Scientist: How does a small protein grip a surface where greasy methionines lie among charged and polar side chains? That is the problem at this site on a putative S-adenosyl-L-methionine-dependent methyltransferase from Mycobacteriaceae.

The target is: MSSWTLGPENGTLTLHTGVTGAAARMGHRLTIVMDAWTISVDGPDDQPSAVSLVVEVDSLRVESGEGGLTPLTGPEKTIVRSNALKTFNAKRFPTIEFHAEQIGKTAAGYLMRGALTIHGATQTVDIELSVTADGALSLSTDVSQRAYGIKPFSMAMGSLKVADAVTVSFEGRRPGA

The starting 77-residue minibinder is: DDEDDKVKDLEITVEKDANGNEIYVVRFKFRGKTYEARVDEKGTGYASKETAAVVRRNEKGYLGPFFSSISRNIRVQ

Co-folded model of the target and the binder:
Amino acid sequence: MSSWTLGPENGTLTLHTGVTGAAARMGHRLTIVMDAWTISVDGPDDQPSAVSLVVEVDSLRVESGEGGLTPLTGPEKTIVRSNALKTFNAKRFPTIEFHAEQIGKTAAGYLMRGALTIHGATQTVDIELSVTADGALSLSTDVSQRAYGIKPFSMAMGSLKVADAVTVSFEGRRPGA
Amino acid sequence: DDEDDKVKDLEITVEKDANGNEIYVVRFKFRGKTYEARVDEKGTGYASKETAAVVRRNEKGYLGPFFSSISRNIRVQ
Repeated sequence: MSSWTLGPENGTLTLHTGVTGAAARMGHRLTIVMDAWTISVDGPDDQPSAVSLVVEVDSLRVESGEGGLTPLTGPEKTIVRSNALKTFNAKRFPTIEFHAEQIGKTAAGYLMRGALTIHGATQTVDIELSVTADGALSLSTDVSQRAYGIKPFSMAMGSLKVADAVTVSFEGRRPGA
Repeated sequence: DDEDDKVKDLEITVEKDANGNEIYVVRFKFRGKTYEARVDEKGTGYASKETAAVVRRNEKGYLGPFFSSISRNIRVQ
């Protein structure tokens, strides 16, 4: 039996948001980095038995925005972050959590079936993790905001909306690898 | 208590000028009055002096990033 953890010094957890609507060209596609999180892995190195993730919602940082008619500025990023924290209801639900005890090996790495909790709602999801021969870890998956009771940000009667699907990406390495 | 200090009824419609370039027509209400700004594809806004002032007033609020993007390049007409 072994146990080990990952944190932000071992990898990067990123959210990518999209824009829809007739005026979508006025909006920015955001890259958001979560600065505080911990992944815990239990079990033998080649047969993990449990994986847990805890993300601090308040660690949300708007790194950049693509598109829009003008560049996204630092002061604007601050307001976007504040709005995002309200959308997550971070005061009431300060963490995002994932826990899986059904972990199967695949050709590319592992398939993890577990409970993802966001905004007080829990969904069972399947997350595929890729592991390279030299030990790099990666995943990318889409998460529906509405599946977790979150109404995507929308203005101007839907002319400018954040897309419902948020792409979640992780890239990292096990410590000491 | 501060409900009247929020922008309401925000609409964005897309028009084309004679050359086919897009113009974003931004209409909204603030404190019971209707305001309009026009924003071209380069992000330059065109508005009355009064409309520009309302846009600037709303740079810090809920829709702040949207209004900030307009006010940074606004030309008063």

Colleague: It has to cover the nonpolar patches while giving the polar groups partners. All the complexes here are modeled, and the binding outcomes are predicted from them rather than measured. Each variant is built on and compared with the template, the best design so far.

Scientist: What does p.Val39Ile/p.Lys60Ala/p.Ser69Ala do to the starting binder?

Colleague: It ranks lower, so the template stays. Binder Val39, in the third strand, rests against target Met26, whereas the larger isoleucine meets target Leu69 instead. Binder Ala60 gives up a faint contact, and Ala69 keeps the backbone hydrogen bond to target Glu76.

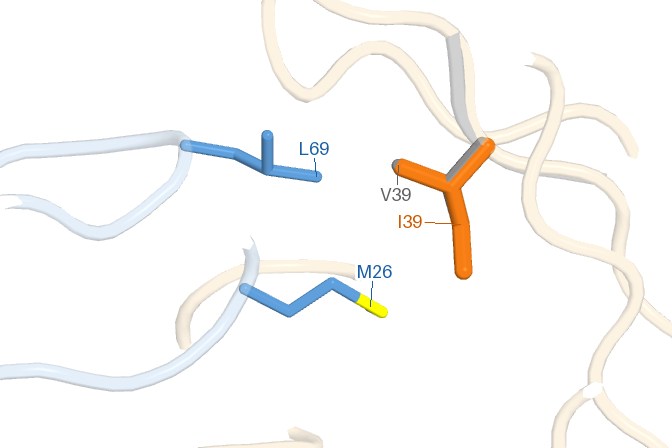
The p.Val39Ile edit, with the old side chain gray, the new one orange, and target Met26 and Leu69 blue. Throughout, dashed lines are the polar contacts of just the one model drawn; the text counts only contacts that most of the models share.

Scientist: And p.Tyr24Ser/p.Gly43Phe/p.Tyr62Val?

Colleague: A large predicted loss, with no reliable placement of the binder. In the template, Tyr24 covers target Ala23, Met26 and Leu69, and Tyr62 lies against target Phe153. Removing both rings may strip away too much packing, though the bulk added at binder position 43 could also matter.

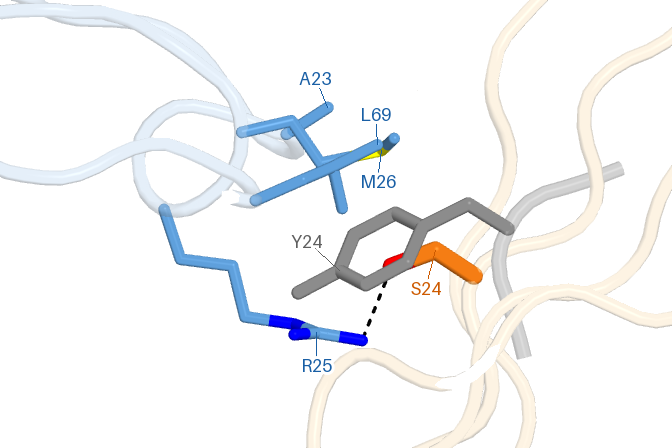
The p.Tyr24Ser edit with target Ala23, Arg25, Met26 and Leu69.

Scientist: What about p.Ile12Phe/p.Tyr24Ile/p.Ser69Phe?

Colleague: It ranks far worse, and the complex is too uncertain to read. Binder Ile12 normally nestles among target Ala23, Met26 and Ala156. A ring may not fit there, but the edits cannot be separated.

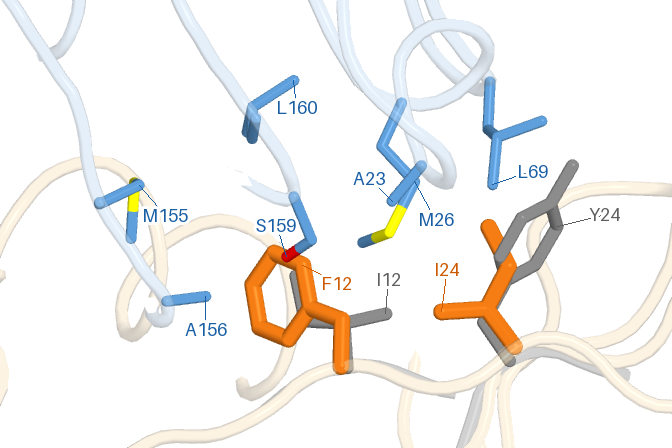
The p.Ile12Phe/p.Tyr24Ile edits with target residues including Ala23, Met26, Leu69 and Ala156.

Scientist: How does p.Tyr24Phe/p.Phe66Leu fare?

Colleague: It is expected to enhance affinity and becomes the template. Binder Phe24, in the second strand, keeps the tyrosine's partners and adds target Arg25, so a ring without a hydroxyl may suit this patch. In the second helix, binder Leu66 retains only target Met155, letting go of Met26 and Leu160, while binder Ser69 gains a hydrogen bond to target Thr70. Either edit could be responsible.

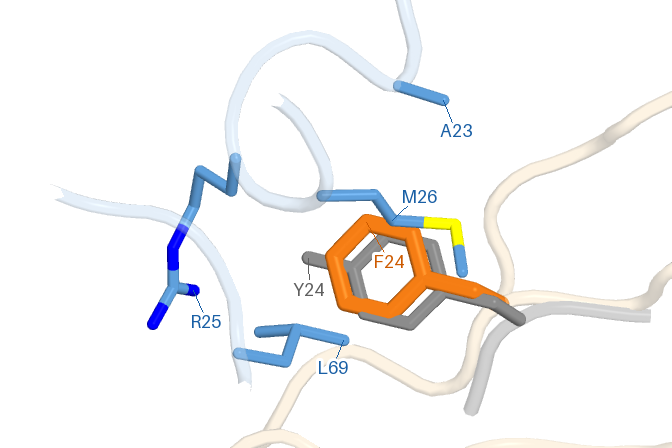
The p.Tyr24Phe edit with target Ala23, Arg25, Met26 and Leu69.

Scientist: What happens with p.Val14Ile/p.Glu41Gln/p.Ser69Glu?

Colleague: This is expected to be a much weaker binder. Neutral Gln41 trades the binder's salt bridge from that position to target Arg25 for a hydrogen bond, and Ile14 loses target Ala23. Binder Glu69 bonds to the backbone of target Leu69 and Thr70 but no longer to Glu76. Another negative charge near that glutamate may be costly.

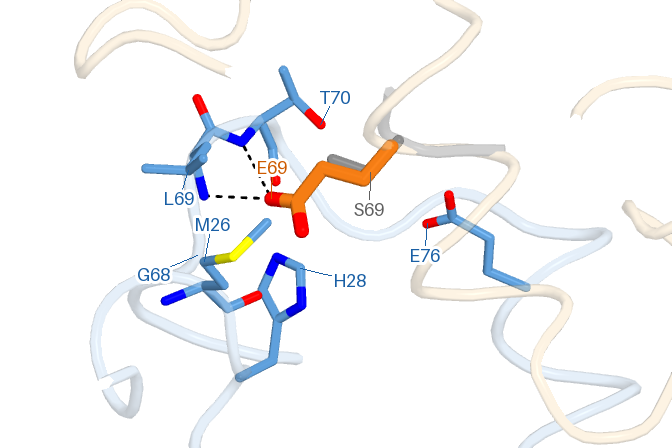
The p.Ser69Glu edit with target residues including Leu69, Thr70 and Glu76.

Scientist: And p.Tyr62Lys/p.Leu63Asn/p.Pro65Val?

Colleague: A predicted gain, and all three edits carry forward. Binder Lys62 preserves the contact with target Phe153 and the backbone bond to Asn83, and adds a hydrogen bond to the backbone of target Ser154. Lysine's long carbon stem and polar tip plausibly serve both purposes. Binder Val65 meets target Glu76 and Ile79 as proline does, though Asn63 only grazes target Met155 and Ile12 loses its backbone bond to target Ser159.

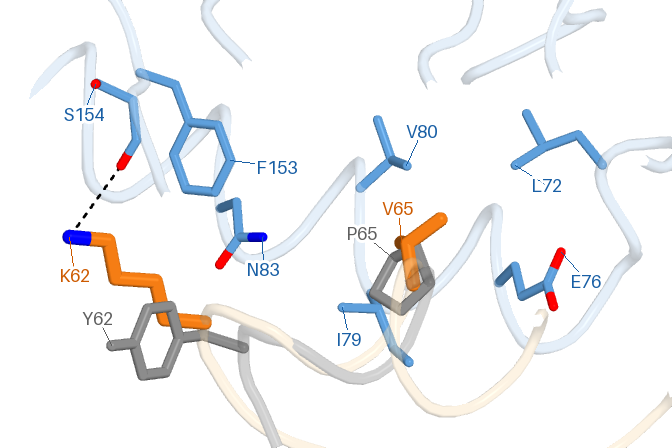
The p.Tyr62Lys/p.Pro65Val edits with target residues including Glu76, Ile79, Asn83, Phe153 and Ser154.

Scientist: What of p.Gly64Asn/p.Val65Ser/p.Arg72Lys?

Colleague: It ranks far lower. Binder Arg72 hydrogen-bonds to target Thr70 and the Pro71 backbone, leans on Thr73 and forms a salt bridge with Glu76. Lysine only skims them, suggesting that charge cannot replace arginine's broad, hydrogen-bonding head. Binder positions 65 and 68 also lose target Glu76.

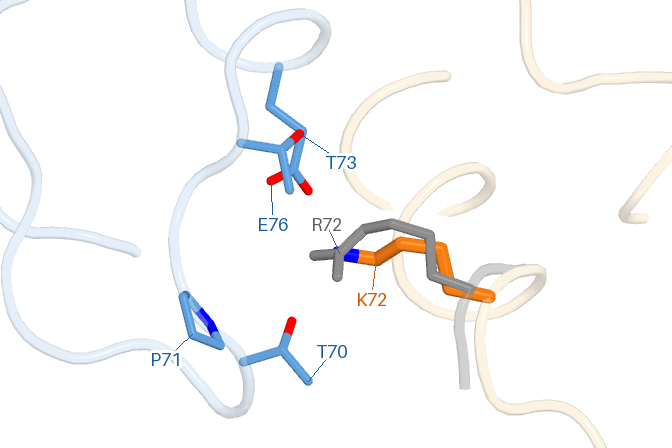
The p.Arg72Lys edit with target Thr70, Pro71, Thr73 and Glu76.

Scientist: How about p.Ile12Thr/p.Lys62Thr?

Colleague: That is expected to reduce affinity sharply, and no trustworthy pose emerges. Threonine puts a hydroxyl into the binder's nonpolar contact at position 12, and at 62 it is probably too short to reach target Ser154.

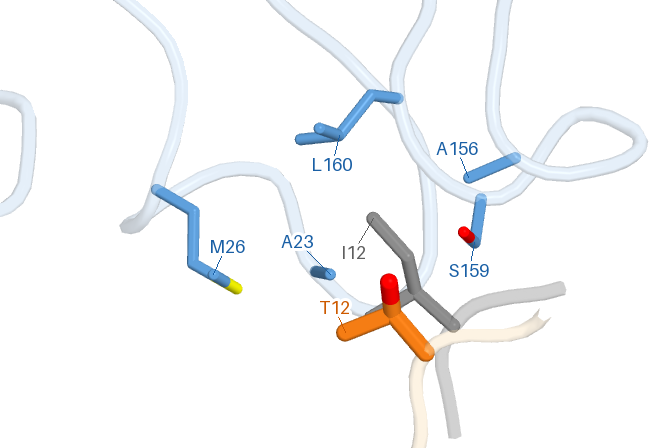
The p.Ile12Thr edit with target Ala23, Met26, Ala156, Ser159 and Leu160.

Scientist: And p.Glu41Asp/p.Gly45Ala/p.Ala53Glu?

Colleague: It ranks higher and becomes the template, though the contacts do not explain why. The shorter binder Asp41 loses the salt bridge to target Arg25, and positions 45 and 53 have no lasting contact before or after. The backbone bond to target Asn83 passes from binder Lys62 to Gly61, and binder Asn63 settles against target Met155.

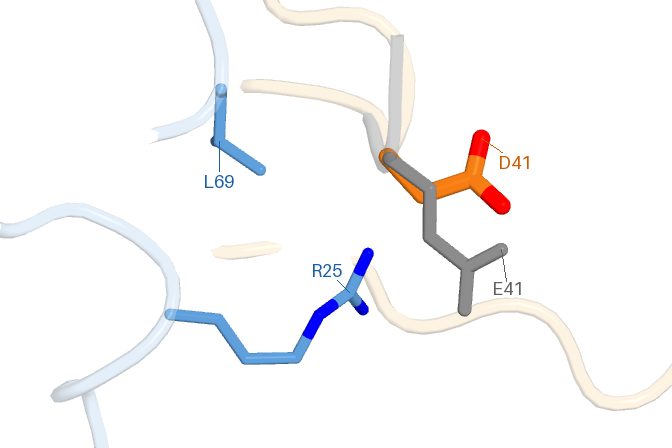
The p.Glu41Asp edit with target Arg25 and Leu69.

Scientist: What does p.Phe24Ile/p.Ser48Asp/p.Ser68Ala do?

Colleague: The predicted loss is large. Binder Ile24 keeps target Arg25 and Met26 but misses Ala23 and Leu69, which the ring spans. Binder Ala68 lacks the hydroxyl that bonds to target Glu76, while position 48 stays off the interface.

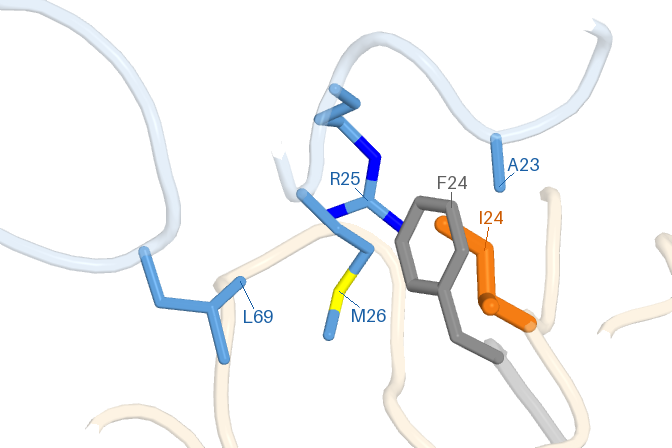
The p.Phe24Ile edit with target Ala23, Arg25, Met26 and Leu69.

Scientist: And p.Ser48Asp/p.Gly61Ser/p.Val65Pro?

Colleague: This variant ranks worse. Binder Pro65 keeps valine's partners, but the bond to target Asn83 shifts from position 61 back to Lys62, which loses target Phe153 and Ser154. Glycine may allow a loop shape that other residues resist.

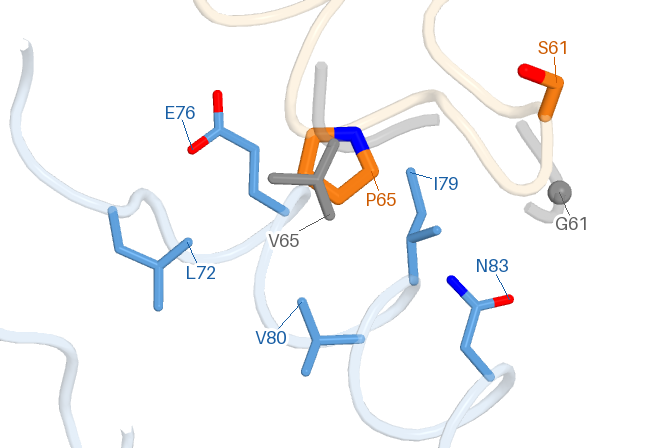
The p.Gly61Ser/p.Val65Pro edits with target residues including Glu76, Ile79 and Asn83.

Scientist: Where does p.Val26Leu/p.Lys62Gln/p.Leu66Val land?

Colleague: It is expected to be a weaker binder. Binder Leu26 reaches target Met26, but binder Val39 loses it. Gln62 gives up lysine's hold on target Phe153 and Ser154, while Val66 still meets target Met155.

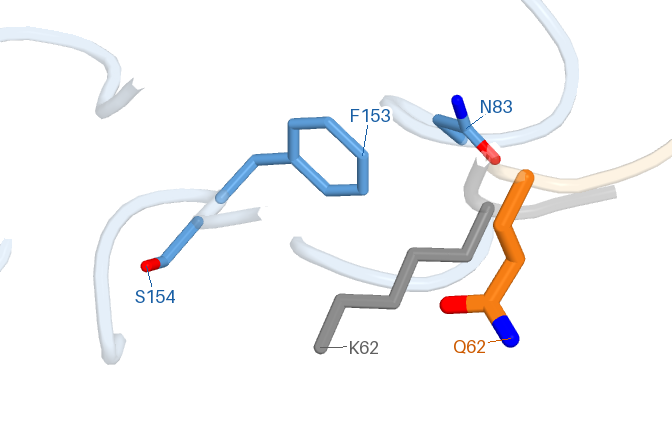
The p.Lys62Gln edit with target Asn83, Phe153 and Ser154.

Scientist: What about p.Val39Leu/p.Gly61Leu/p.Arg72Lys?

Colleague: It ranks far worse. Here binder Lys72 keeps the salt bridge to target Glu76 and bonds to Thr73, but loses Thr70 and Pro71. Binder Leu61 drops the bond to target Asn83, and Leu39, like isoleucine there, moves from target Met26 to Leu69.

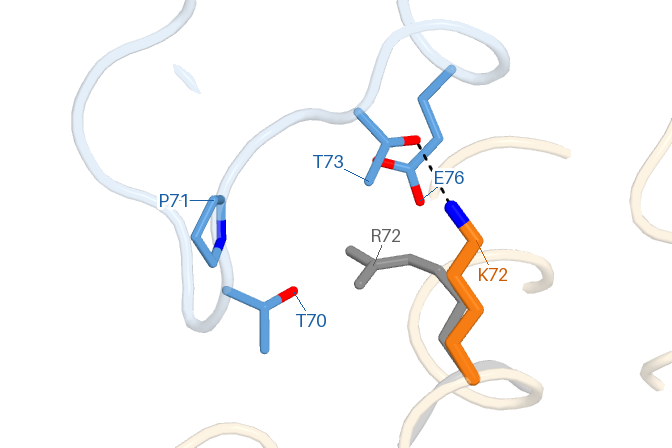
The p.Arg72Lys edit with target Thr70, Pro71, Thr73 and Glu76.

Scientist: And p.Lys42Arg/p.Asn63Phe/p.Asn73Asp?

Colleague: Another large predicted loss. Binder positions 42 and 73 are marginal contacts to begin with. Phe63, although greasier than asparagine, leaves target Met155, and its loop neighbors lose target Asn83, Phe153 and Ser154, suggesting a displaced loop.

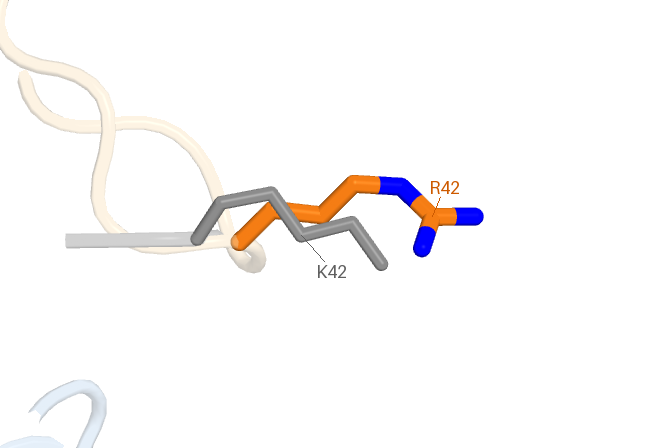
The p.Lys42Arg edit, with no target residue near enough to be drawn.

Scientist: How does p.Phe24Leu/p.Asn63Arg/p.Val65Pro compare?

Colleague: It is expected to reduce affinity greatly. Binder Leu24 loses target Ala23 and Leu69. Arg63 and Pro65 keep their partners, but the nearby binder loop sheds its bonds to target Asn83 and Ser154.

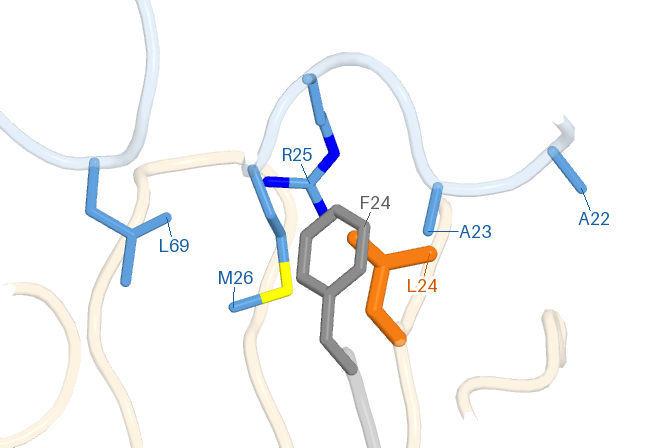
The p.Phe24Leu edit with target Ala22, Ala23, Arg25, Met26 and Leu69.

Scientist: And p.Glu11Ser/p.Phe24Leu/p.Lys62Gly?

Colleague: It ranks lower. Binder Leu24 again misses target Leu69, though it keeps Ala23. Binder Ser11 only brushes target Met157, where glutamate rests, and Gly62 has no side chain to offer target Phe153 or Ser154. New contacts from binder Val26 and Val39 may cushion the loss.

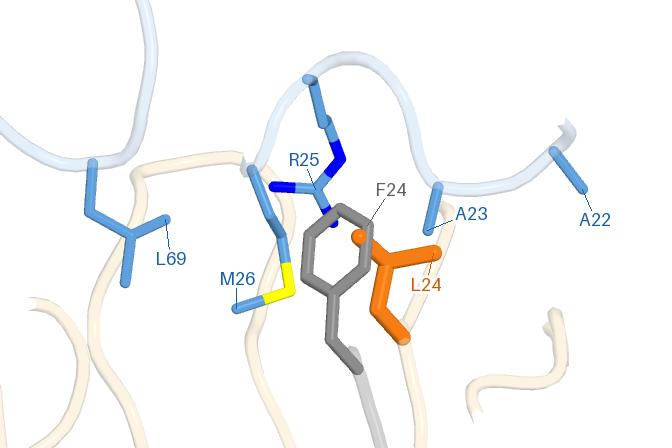
The p.Phe24Leu edit with target Ala22, Ala23, Arg25, Met26 and Leu69.

Scientist: What comes of p.Phe24Gly/p.Asn63Asp/p.Arg72Glu?

Colleague: A much weaker binder is expected. Binder Gly24 abandons nearly all the ring's packing, and Asp63 slips from target Met155. Binder Glu72 still bonds to target Thr70, but faces target Glu76 with a like charge in place of a salt bridge.

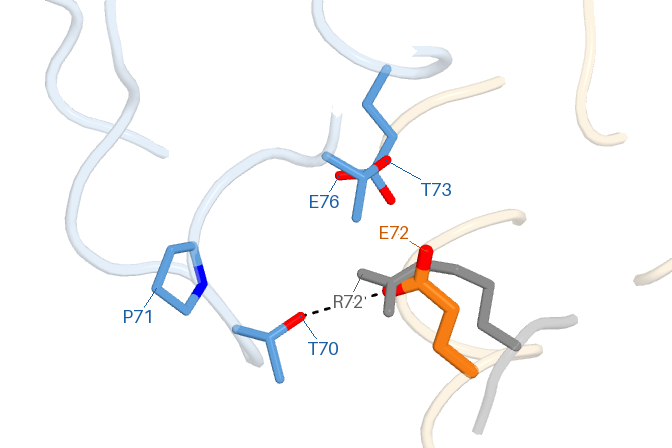
The p.Arg72Glu edit with target Thr70, Pro71, Thr73 and Glu76.

Scientist: And p.Lys62Gly/p.Arg72Leu?

Colleague: It ranks far lower. Binder Gly62 again lets go of target Phe153 and Ser154, and leucine at 72 can make none of arginine's polar bonds. Binder Ser68 also parts from target Glu76.

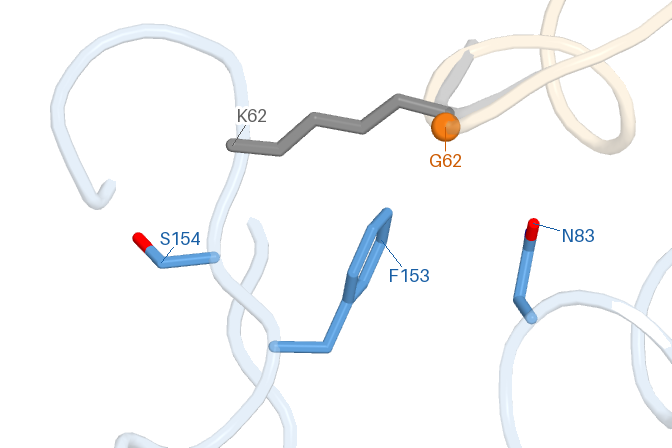
The p.Lys62Gly edit with target Asn83, Phe153 and Ser154.

Scientist: Which design is best overall?

Colleague: The template carrying p.Tyr24Phe/p.Glu41Asp/p.Gly45Ala/p.Ala53Glu/p.Tyr62Lys/p.Leu63Asn/p.Pro65Val/p.Phe66Leu. It ranks far better than the start, and its interface is predicted with confidence.

Its sequence is: DDEDDKVKDLEITVEKDANGNEIFVVRFKFRGKTYEARVDDKGTAYASKETAEVVRRNEKGKNGVLFSSISRNIRVQ

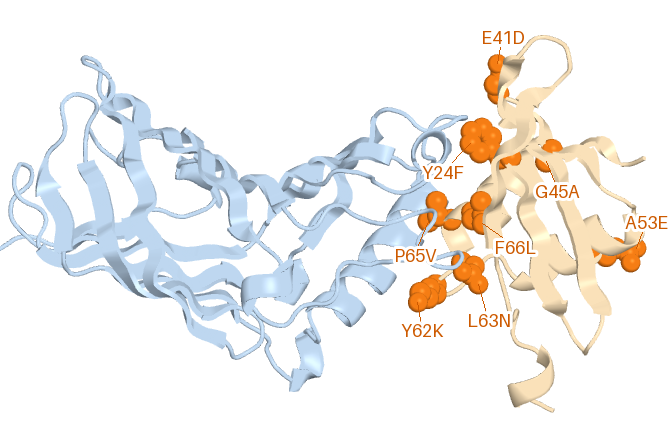
The final complex, with the target pale blue, the binder pale orange, and side chains that differ from the start as orange spheres.

Scientist: So what does this target want from a binder?

Colleague: The edits come in groups, so preferences at single positions are inferences. On the binder's strands, the predictions favor a nonpolar cover for target Met26: Phe24, whose ring spans target Ala23 to Leu69, alongside Ile12 and a compact Val39. In the binder's loop they favor Gly61, bonding through its backbone to target Asn83, a long Lys62 reaching target Phe153 and Ser154, and a modest Asn63 by target Met155. On the binder's helix they favor aliphatic Val65 and Leu66 for packing, with Ser68, Ser69 and Arg72 supplying polar bonds around target Thr70 and Glu76.

They disfavor losing the ring at binder position 24, a ring or hydroxyl at 12, a side chain at 61, a shorter one at 62, and bulk or negative charge at 69. Every variant that replaces Arg72 ranks far lower, even when lysine preserves the charge.